The starting design is an antibody Fv directed at a CSD domain-containing protein from Halobacteriales. All structures and binding outcomes described here are computed, and none has been measured.

Target: MNHESLTKGTVSHVNAASQSGFIETEATAKDVLFLPNAVRDHLPELGEEVTFEMVETRTGPRAAKLSRT

Starting design: VH: EVQLLESGGGLVQPGGSLRLSCAASGFTIDDIQMSWVRQAPGKGLEWVSSIWTDIDSTYYADSVKGRFTISRDNSKNTLYLQMNSLRAEDTAVYYCARLDGRSDFFLYGMDVWGQGTTVTVSS VL: QAVLTQPASLSASPGASASLTCTLRSGFSVGNRNIYWYQQKPGSPPQYLLRYYNDSIKQQGSGVPSRFSGSKDASANAGILLISGLQSEDEADYYCMIFQFGYYVFGGGTKLTVL

Structure prediction before any mutation:
Amino acid sequence: MNHESLTKGTVSHVNAASQSGFIETEATAKDVLFLPNAVRDHLPELGEEVTFEMVETRTGPRAAKLSRT
Amino acid sequence: EVQLLESGGGLVQPGGSLRLSCAASGFTIDDIQMSWVRQAPGKGLEWVSSIWTDIDSTYYADSVKGRFTISRDNSKNTLYLQMNSLRAEDTAVYYCARLDGRSDFFLYGMDVWGQGTTVTVSS
Amino acid sequence: QAVLTQPASLSASPGASASLTCTLRSGFSVGNRNIYWYQQKPGSPPQYLLRYYNDSIKQQGSGVPSRFSGSKDASANAGILLISGLQSEDEADYYCMIFQFGYYVFGGGTKLTVL
């Protein structure tokens, strides 16, 4: 079965004003930005372990569909 | 001069369909999140739908989910709202709105609004 | 229960100040989000006034006079729009709004009368 590329990481930064932040992951050298469109109902906490889809955009990689592990 | 111009409103029977258009000028919609907001006669503002550019996300108010579809055509610099299964409570002025620019990464407010187009759903 | 509650109307005299409130329902905190404010005059679309998160993170809309300002009352779980030096042209409907992970919610609006 082809598993969709779910990536694991740890929330390394949270900005409540912008409802965005960063995720540290072994999948990449630099932290991955998440924007409000990656979150369903509440902002993850700093240090929380999450899974997400890695999406390439014009301005760099983005995390999509954040879920708690 | 930044402008949004809605069109496609009209009189339609319940259960009918309409497609609203929002033509943008003075900027390109390619990298700008856009929204539809409606206002029923004598009532307040109600957010209807938004479209995001960076991950191609669409969002809908519960009242329209499954019946309305937001889309855009970058080649025509135009936002659309396909409205199906229309109900009397969908009667409103429909505004399109641009989310604020990218100057500080954290602007999700609606800074430019169109003039509105009127949809009347009546038997 | 509405997510955002605004008083339906408010009256104030020219030259005075008006304080418009936007109260969030239990389960939503004013402290962790921007409160957006819009003005709408009869026959016209809404216009963006400002957003307020805190005194360090806020934005005045383009061309919006400095007599419009935002604040919060944490004990009331409310956003505040302050209009000082009221002028007759400030008579309008005022809406608050929040952004919640891609979703928008408007308050019911306050009709401000200047007389």

Numbering runs sequentially along each chain. Binder residues are labelled heavy or light, and unlabelled residues belong to the target.

CDR-H2 sits over P36 and N37, with heavy W52 against both and heavy D54, I55 and Y59 around N37. Heavy D31 forms a salt bridge with R58, while heavy F106 and Y108 of CDR-H3 rest on S18. Light N34, Y53 and I57 gather at A17. In CDR-L3, light F99 and F101 make backbone hydrogen bonds to Q19, and light F101 extends over P36, V39, D41, H42 and L43.

## Variant 1: light R33Y

The swap replaces a CDR-L1 arginine that has no stable contact with the target. It is predicted to be beneficial and is carried forward. The tyrosine only grazes Q19. Elsewhere, heavy S57 gains a hydrogen bond to N37 and light F101 leaves P36, so the benefit may come indirectly from how the loops settle.

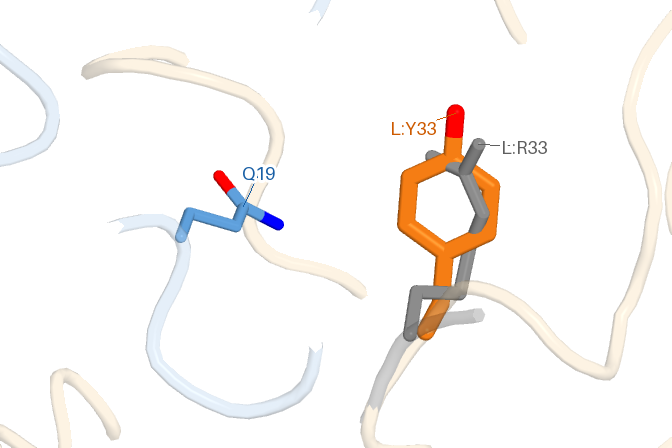
Light R33Y beside Q19, with the old side chain gray, the new one orange and the target blue. The close-ups each come from a single predicted structure, whose polar contacts are dashed; the description keeps to bonds found in a majority of the models.

## Variant 2: heavy T53D

Heavy T53, in CDR-H2, makes no lasting target contact. Aspartate here is expected to hurt and is not kept. It gains a backbone hydrogen bond to R58, but heavy I55 loses its packing against N37, as does heavy Y108 against S18. In these surroundings, the new bond apparently fails to repay the lost packing.

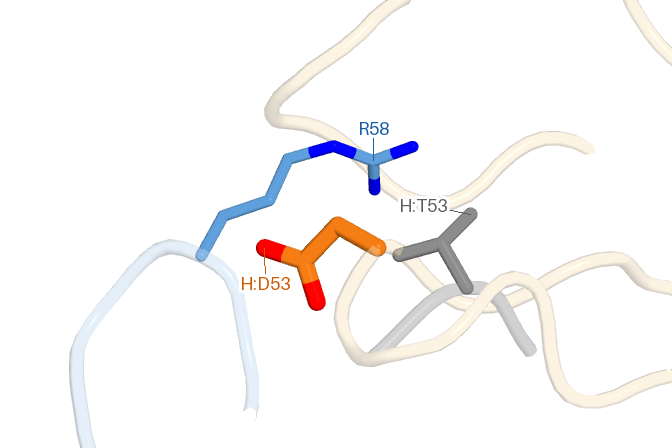
Heavy T53D with target R58.

## Variant 3: heavy D54Q

In the best design so far, heavy D54 lies against T57 and forms a salt bridge with R62. The glutamine variant is predicted to bind more weakly and is dropped. The new side chain only brushes L35, T57 and R62, and heavy F106 comes away from L35. The lost charge may matter, as may the difficulty of fitting a longer side chain.

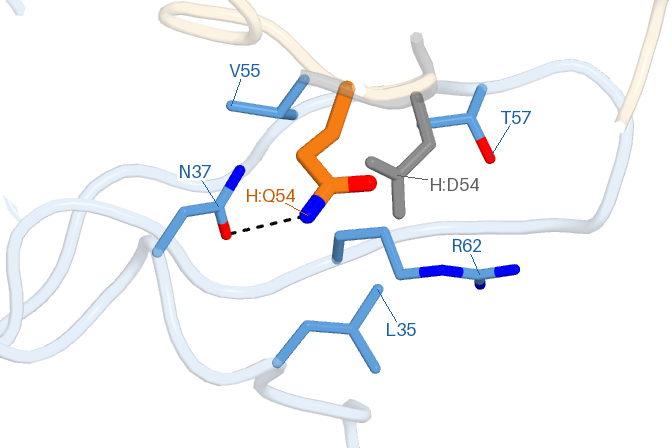
Heavy D54Q among L35, N37, V55, T57 and R62.

## Variant 4: heavy D31F, S57R and F106E

Before these swaps, heavy D31 pairs with R58, heavy S57 hydrogen-bonds to N37, and heavy F106 covers L33 and L35. The variant is inferior by the score and is set aside. Heavy F31 leans on R58, heavy R57 bonds to the N37 backbone, and heavy E106 scarcely reaches S18. Losing a salt bridge and uncovering two leucines are both plausible costs, but neither is isolated.

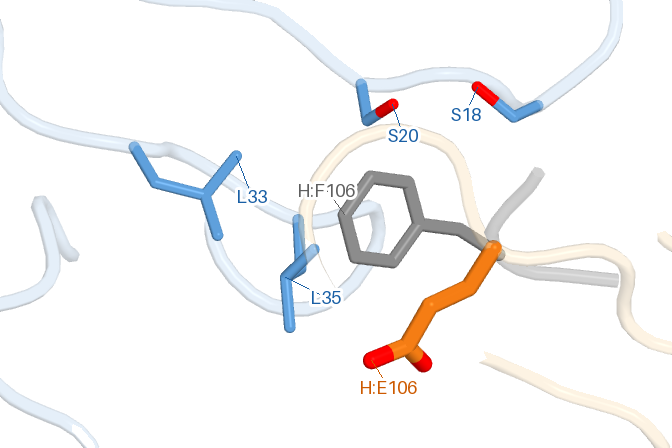
Heavy F106E with S18, S20, L33 and L35.

## Variant 5: light Y33F, F101M and G102K

Light Y33 grazes Q19, light G102 grazes P36, and light F101 spans Q19, V39, D41, H42 and L43. The combination is predicted to be deleterious and is discarded. Light F33 remains peripheral, and light K102 bonds to the V39 backbone. Light M101 keeps the backbone bond to Q19 but loses packing against Q19 and D41, suggesting that a flexible chain fills this site less well than a ring.

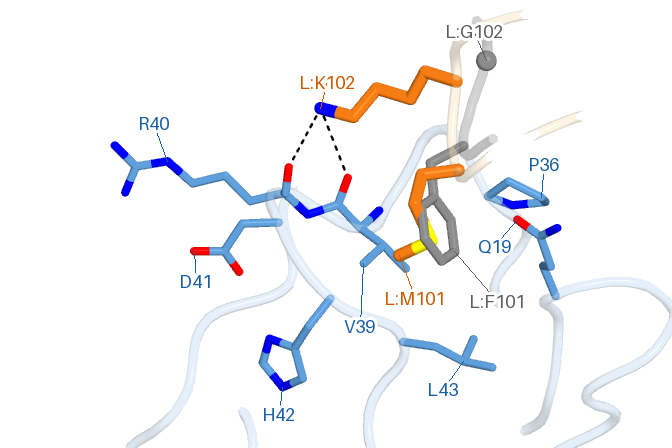
Light F101M and G102K near Q19, P36 and the V39 to L43 loop.

## Variant 6: heavy I55D and Y108F, light N34L

Heavy I55 contacts N37, V55, R62 and A64, heavy Y108 rests on S18 and P36, and light N34 hydrogen-bonds to the A17 backbone. Together the swaps are expected to hurt, and they are not retained. Heavy D55 and Y59 bond to N37, while heavy F108 keeps only P36. Light L34, whose side chain cannot hydrogen-bond, hardly meets A17. That lost bond or the reduced packing could be responsible.

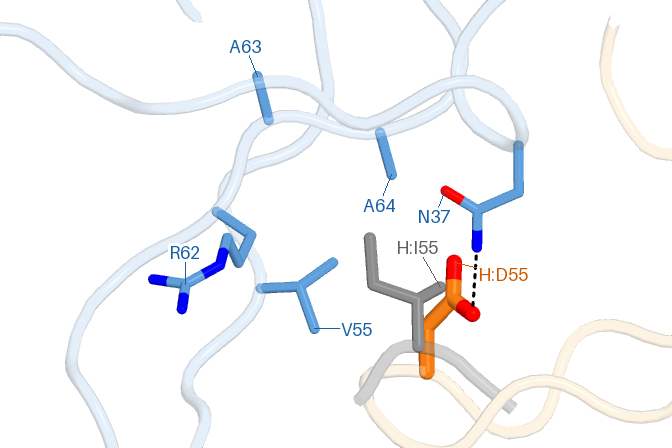
Heavy I55D with N37, V55, R62 and A64.

## Variant 7: heavy I55D and Y108F, light G102A

The same heavy swaps now accompany a change to light G102, which only skims P36. This set is predicted to be neutral, so variant 1 remains the best design so far. Heavy D55 and F108 again give up packing, but light A102 settles against N37, heavy Y59 bonds to N37, and heavy D30 gains a backbone bond to R58. The difference from variant 6 may reflect keeping light N34, adding the alanine, or both.

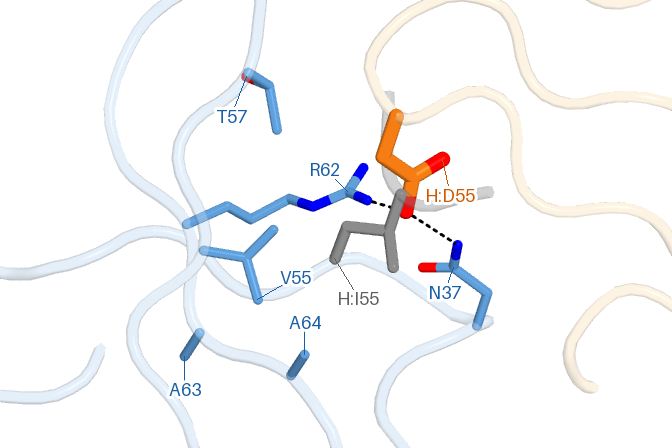
Heavy I55D with N37, V55, T57, R62 and A64.

## Variant 8: heavy Y108F, light F99L and G102Q

All three original residues border P36, light G102 only faintly. Heavy Y108 also touches S18, and light F99 touches Q19. The variant is predicted to bind more tightly and becomes the best design so far.

Heavy F108 covers L35 and P36, a nonpolar surface suited to a ring without a hydroxyl. Light L99 retains P36 and its backbone bond to Q19. Light Q102 lies against N37, which loses heavy I55 but gains side-chain and backbone hydrogen bonds with heavy Y59. A better fit around L35 to N37 is a likely explanation.

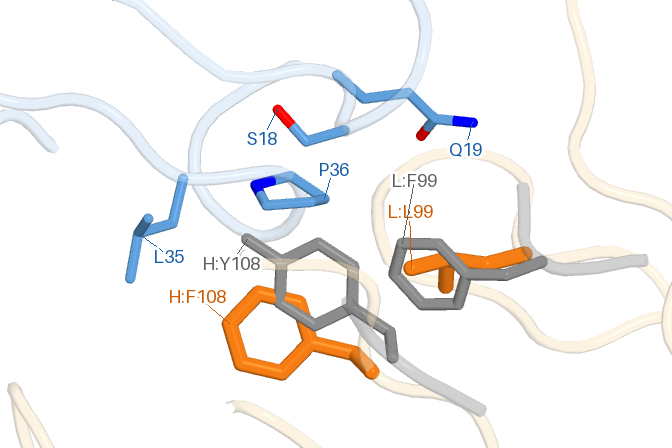
Heavy Y108F and light F99L with S18, Q19, L35 and P36.

## Variant 9: heavy D54G and I55D, light Q102A

Heavy D54 pairs with R62, heavy I55 touches V55 and R62, and light Q102 meets N37. The swaps leave predicted binding about the same and are not adopted. The salt bridge disappears, as do the contacts of heavy F106 with L35 and heavy L107 with S18. Heavy D55 still meets V55, and light A102 still meets N37. The contacts do not explain why the losses cost so little, although CDR-H2 does keep its net charge.

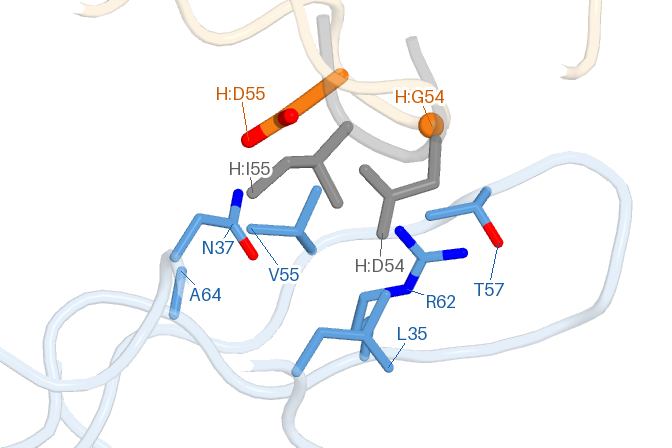
Heavy I55D and D54G with N37, V55, T57 and R62.

## Variant 10: light Q102G

This swap returns the glutamine lying against N37 to the original glycine. The variant is predicted to bind far more weakly, so glutamine stays. Glycine makes only glancing contact with P36 and N37, heavy W52 loses L35, and heavy Y59 loses a bond to N37. A side chain here probably supports neighbouring contacts, and glycine may also loosen the loop.

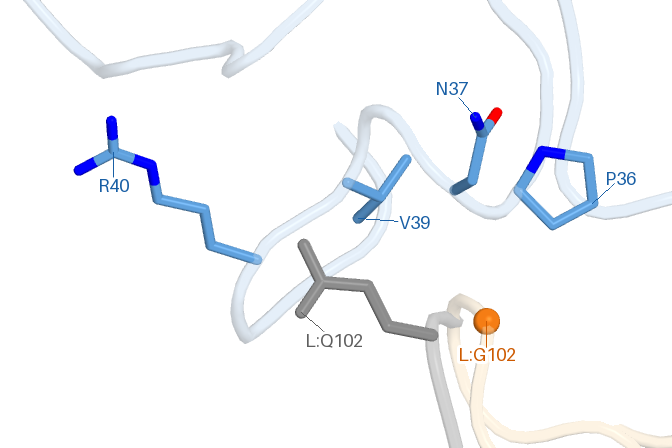
Light Q102G with P36, N37, V39 and R40.

## Variant 11: light Q102P

Proline now replaces the same glutamine beside N37. The swap is predicted to be strongly deleterious and is rejected. The binder cannot be placed reliably, so there are no contacts to interpret. Proline restricts the backbone and removes its amide hydrogen, which may distort CDR-L3.

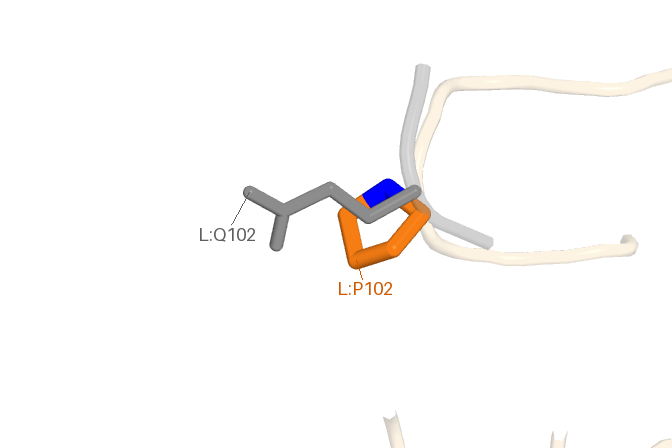
Light Q102P, with the earlier binder overlaid on the variant's pose.

## Variant 12: heavy D54Y, I55V and D56T

Of these CDR-H2 neighbours, heavy D54 pairs with R62, heavy I55 touches V55 and R62, and heavy D56 has no regular partner. The variant is inferior by the score, leaving variant 8 in place. Heavy V55 preserves its packing and heavy T56 stays free, but heavy Y54 only skims T57 and T59. Light Y53 gains A16, whereas heavy W52 loses L35 and heavy S57 loses its bond to N37. Adding bulk while removing two acids near target arginines is a plausible cause.

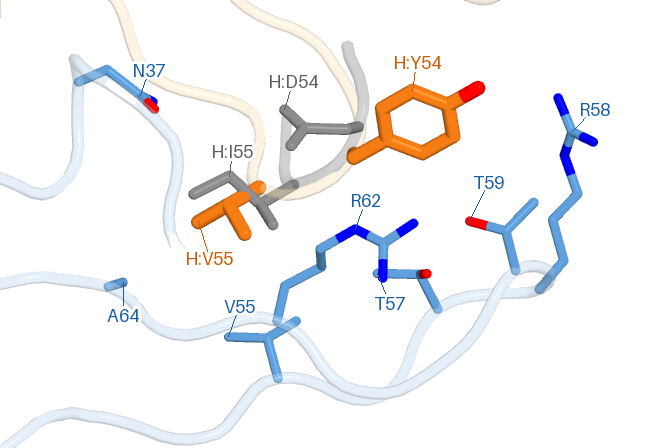
Heavy I55V and D54Y with V55, T57, R58, T59 and R62.

## Variant 13: heavy T53D, S57M and F106Y

Heavy T53 has no stable contact, heavy S57 bonds to N37, and heavy F106 rests on L35. The swaps are expected to help, and all are carried forward. Heavy D53 forms a salt bridge with R62, heavy Y106 covers L33 and L35, and heavy M57 brushes N37 and A64. Heavy D30 now pairs with R58, and heavy D54 reaches T57 and the R58 backbone, although heavy I55 leaves R62.

Better charge pairing and wider leucine coverage may both contribute. Since heavy T53D alone is unfavorable in variant 2, its effect may depend on the surrounding sequence.

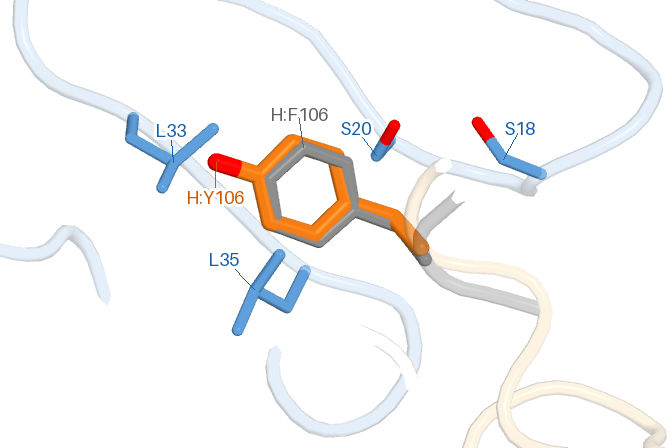
Heavy F106Y with S18, S20, L33 and L35.

## Variant 14: heavy D30Y and L107E, light F101Y

Heavy D30 pairs with R58, heavy L107 touches S18, and light F101 lies between Q19 and the V39 to L43 loop. The variant is predicted to bind more weakly and is not kept. Light Y101 preserves the ring's contacts and adds a bond to the L43 backbone. Heavy Y30 trades the salt bridge for packing and a hydrogen bond with R58, heavy E107 disengages, and heavy F108 loses L35. These losses seem to outweigh both the new bonds and the relief of a like-charge approach between heavy R102 and target R62.

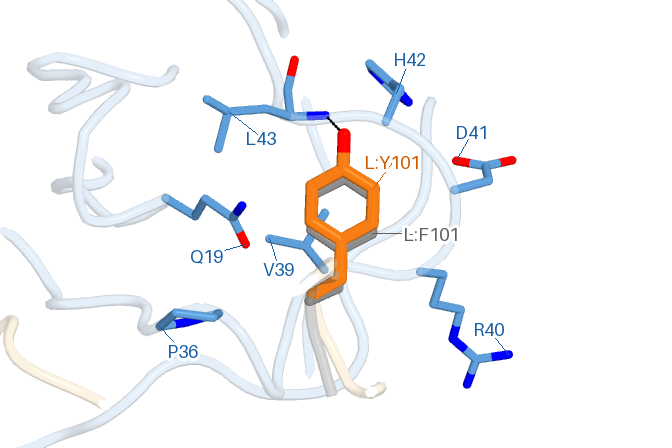
Light F101Y with Q19, P36 and the V39 to L43 loop.

## Variant 15: heavy W52Y and D53I, light F101V

Heavy W52 spans L35, P36 and N37, heavy D53 pairs with R62, and light F101 bridges Q19 and the V39 to L43 loop. The variant is far inferior by the score and is discarded. No dependable bound arrangement emerges. Shrinking two broadly contacting aromatics while removing a salt bridge could explain this, but the effects cannot be separated.

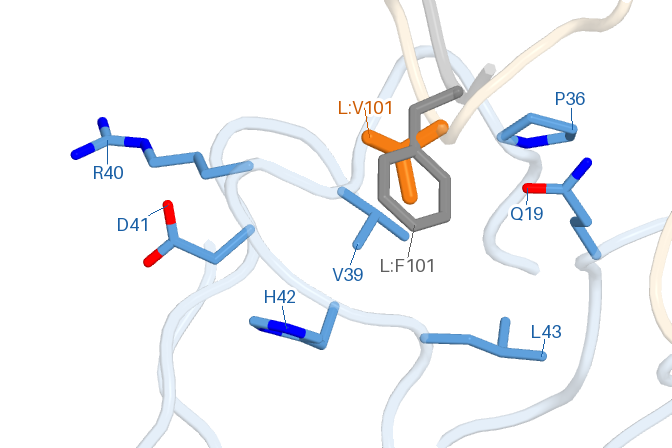
Light F101V with Q19, P36 and the V39 to L43 loop.

## The resulting design

Variant 13 is the best overall and is predicted to bind far more tightly than the starting design, with moderate confidence in its modelled interface. It carries heavy T53D, S57M, F106Y and Y108F, together with light R33Y, F99L and G102Q.

Final design: VH: EVQLLESGGGLVQPGGSLRLSCAASGFTIDDIQMSWVRQAPGKGLEWVSSIWDDIDMTYYADSVKGRFTISRDNSKNTLYLQMNSLRAEDTAVYYCARLDGRSDFYLFGMDVWGQGTTVTVSS VL: QAVLTQPASLSASPGASASLTCTLRSGFSVGNYNIYWYQQKPGSPPQYLLRYYNDSIKQQGSGVPSRFSGSKDASANAGILLISGLQSEDEADYYCMILQFQYYVFGGGTKLTVL

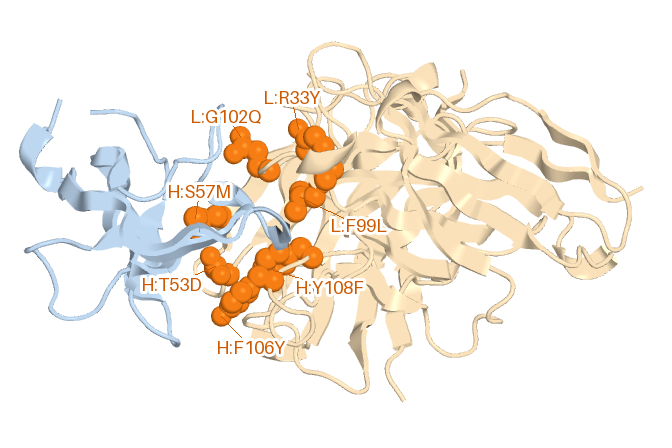
The final complex, with the target pale blue, the binder pale orange and side chains that differ from the start shown as orange spheres.

The predictions favor aromatic side chains at heavy 52, 106 and 108 over the nonpolar patch of L33, L35 and P36. Beside it, N37 is best served by hydrogen bonds from heavy Y59 and a packing side chain at light 102, either glutamine or possibly alanine. Acidic residues at heavy 30, 31, 53 and 54 complement R58 and R62, though their individual value appears to depend on context. A ring at light 101 covers the V39 to L43 loop, while CDR-L3 and light N34 supply hydrogen bonds to Q19 and A17, respectively.

The clearest things to avoid are glycine and proline at light 102. The predictions also disfavor glutamine at heavy 54 and, less certainly because the swaps come in groups, tyrosine at that position, glutamate at heavy 106 or 107, loss of the CDR-H1 acids or light N34, and smaller side chains at heavy 52 or light 101.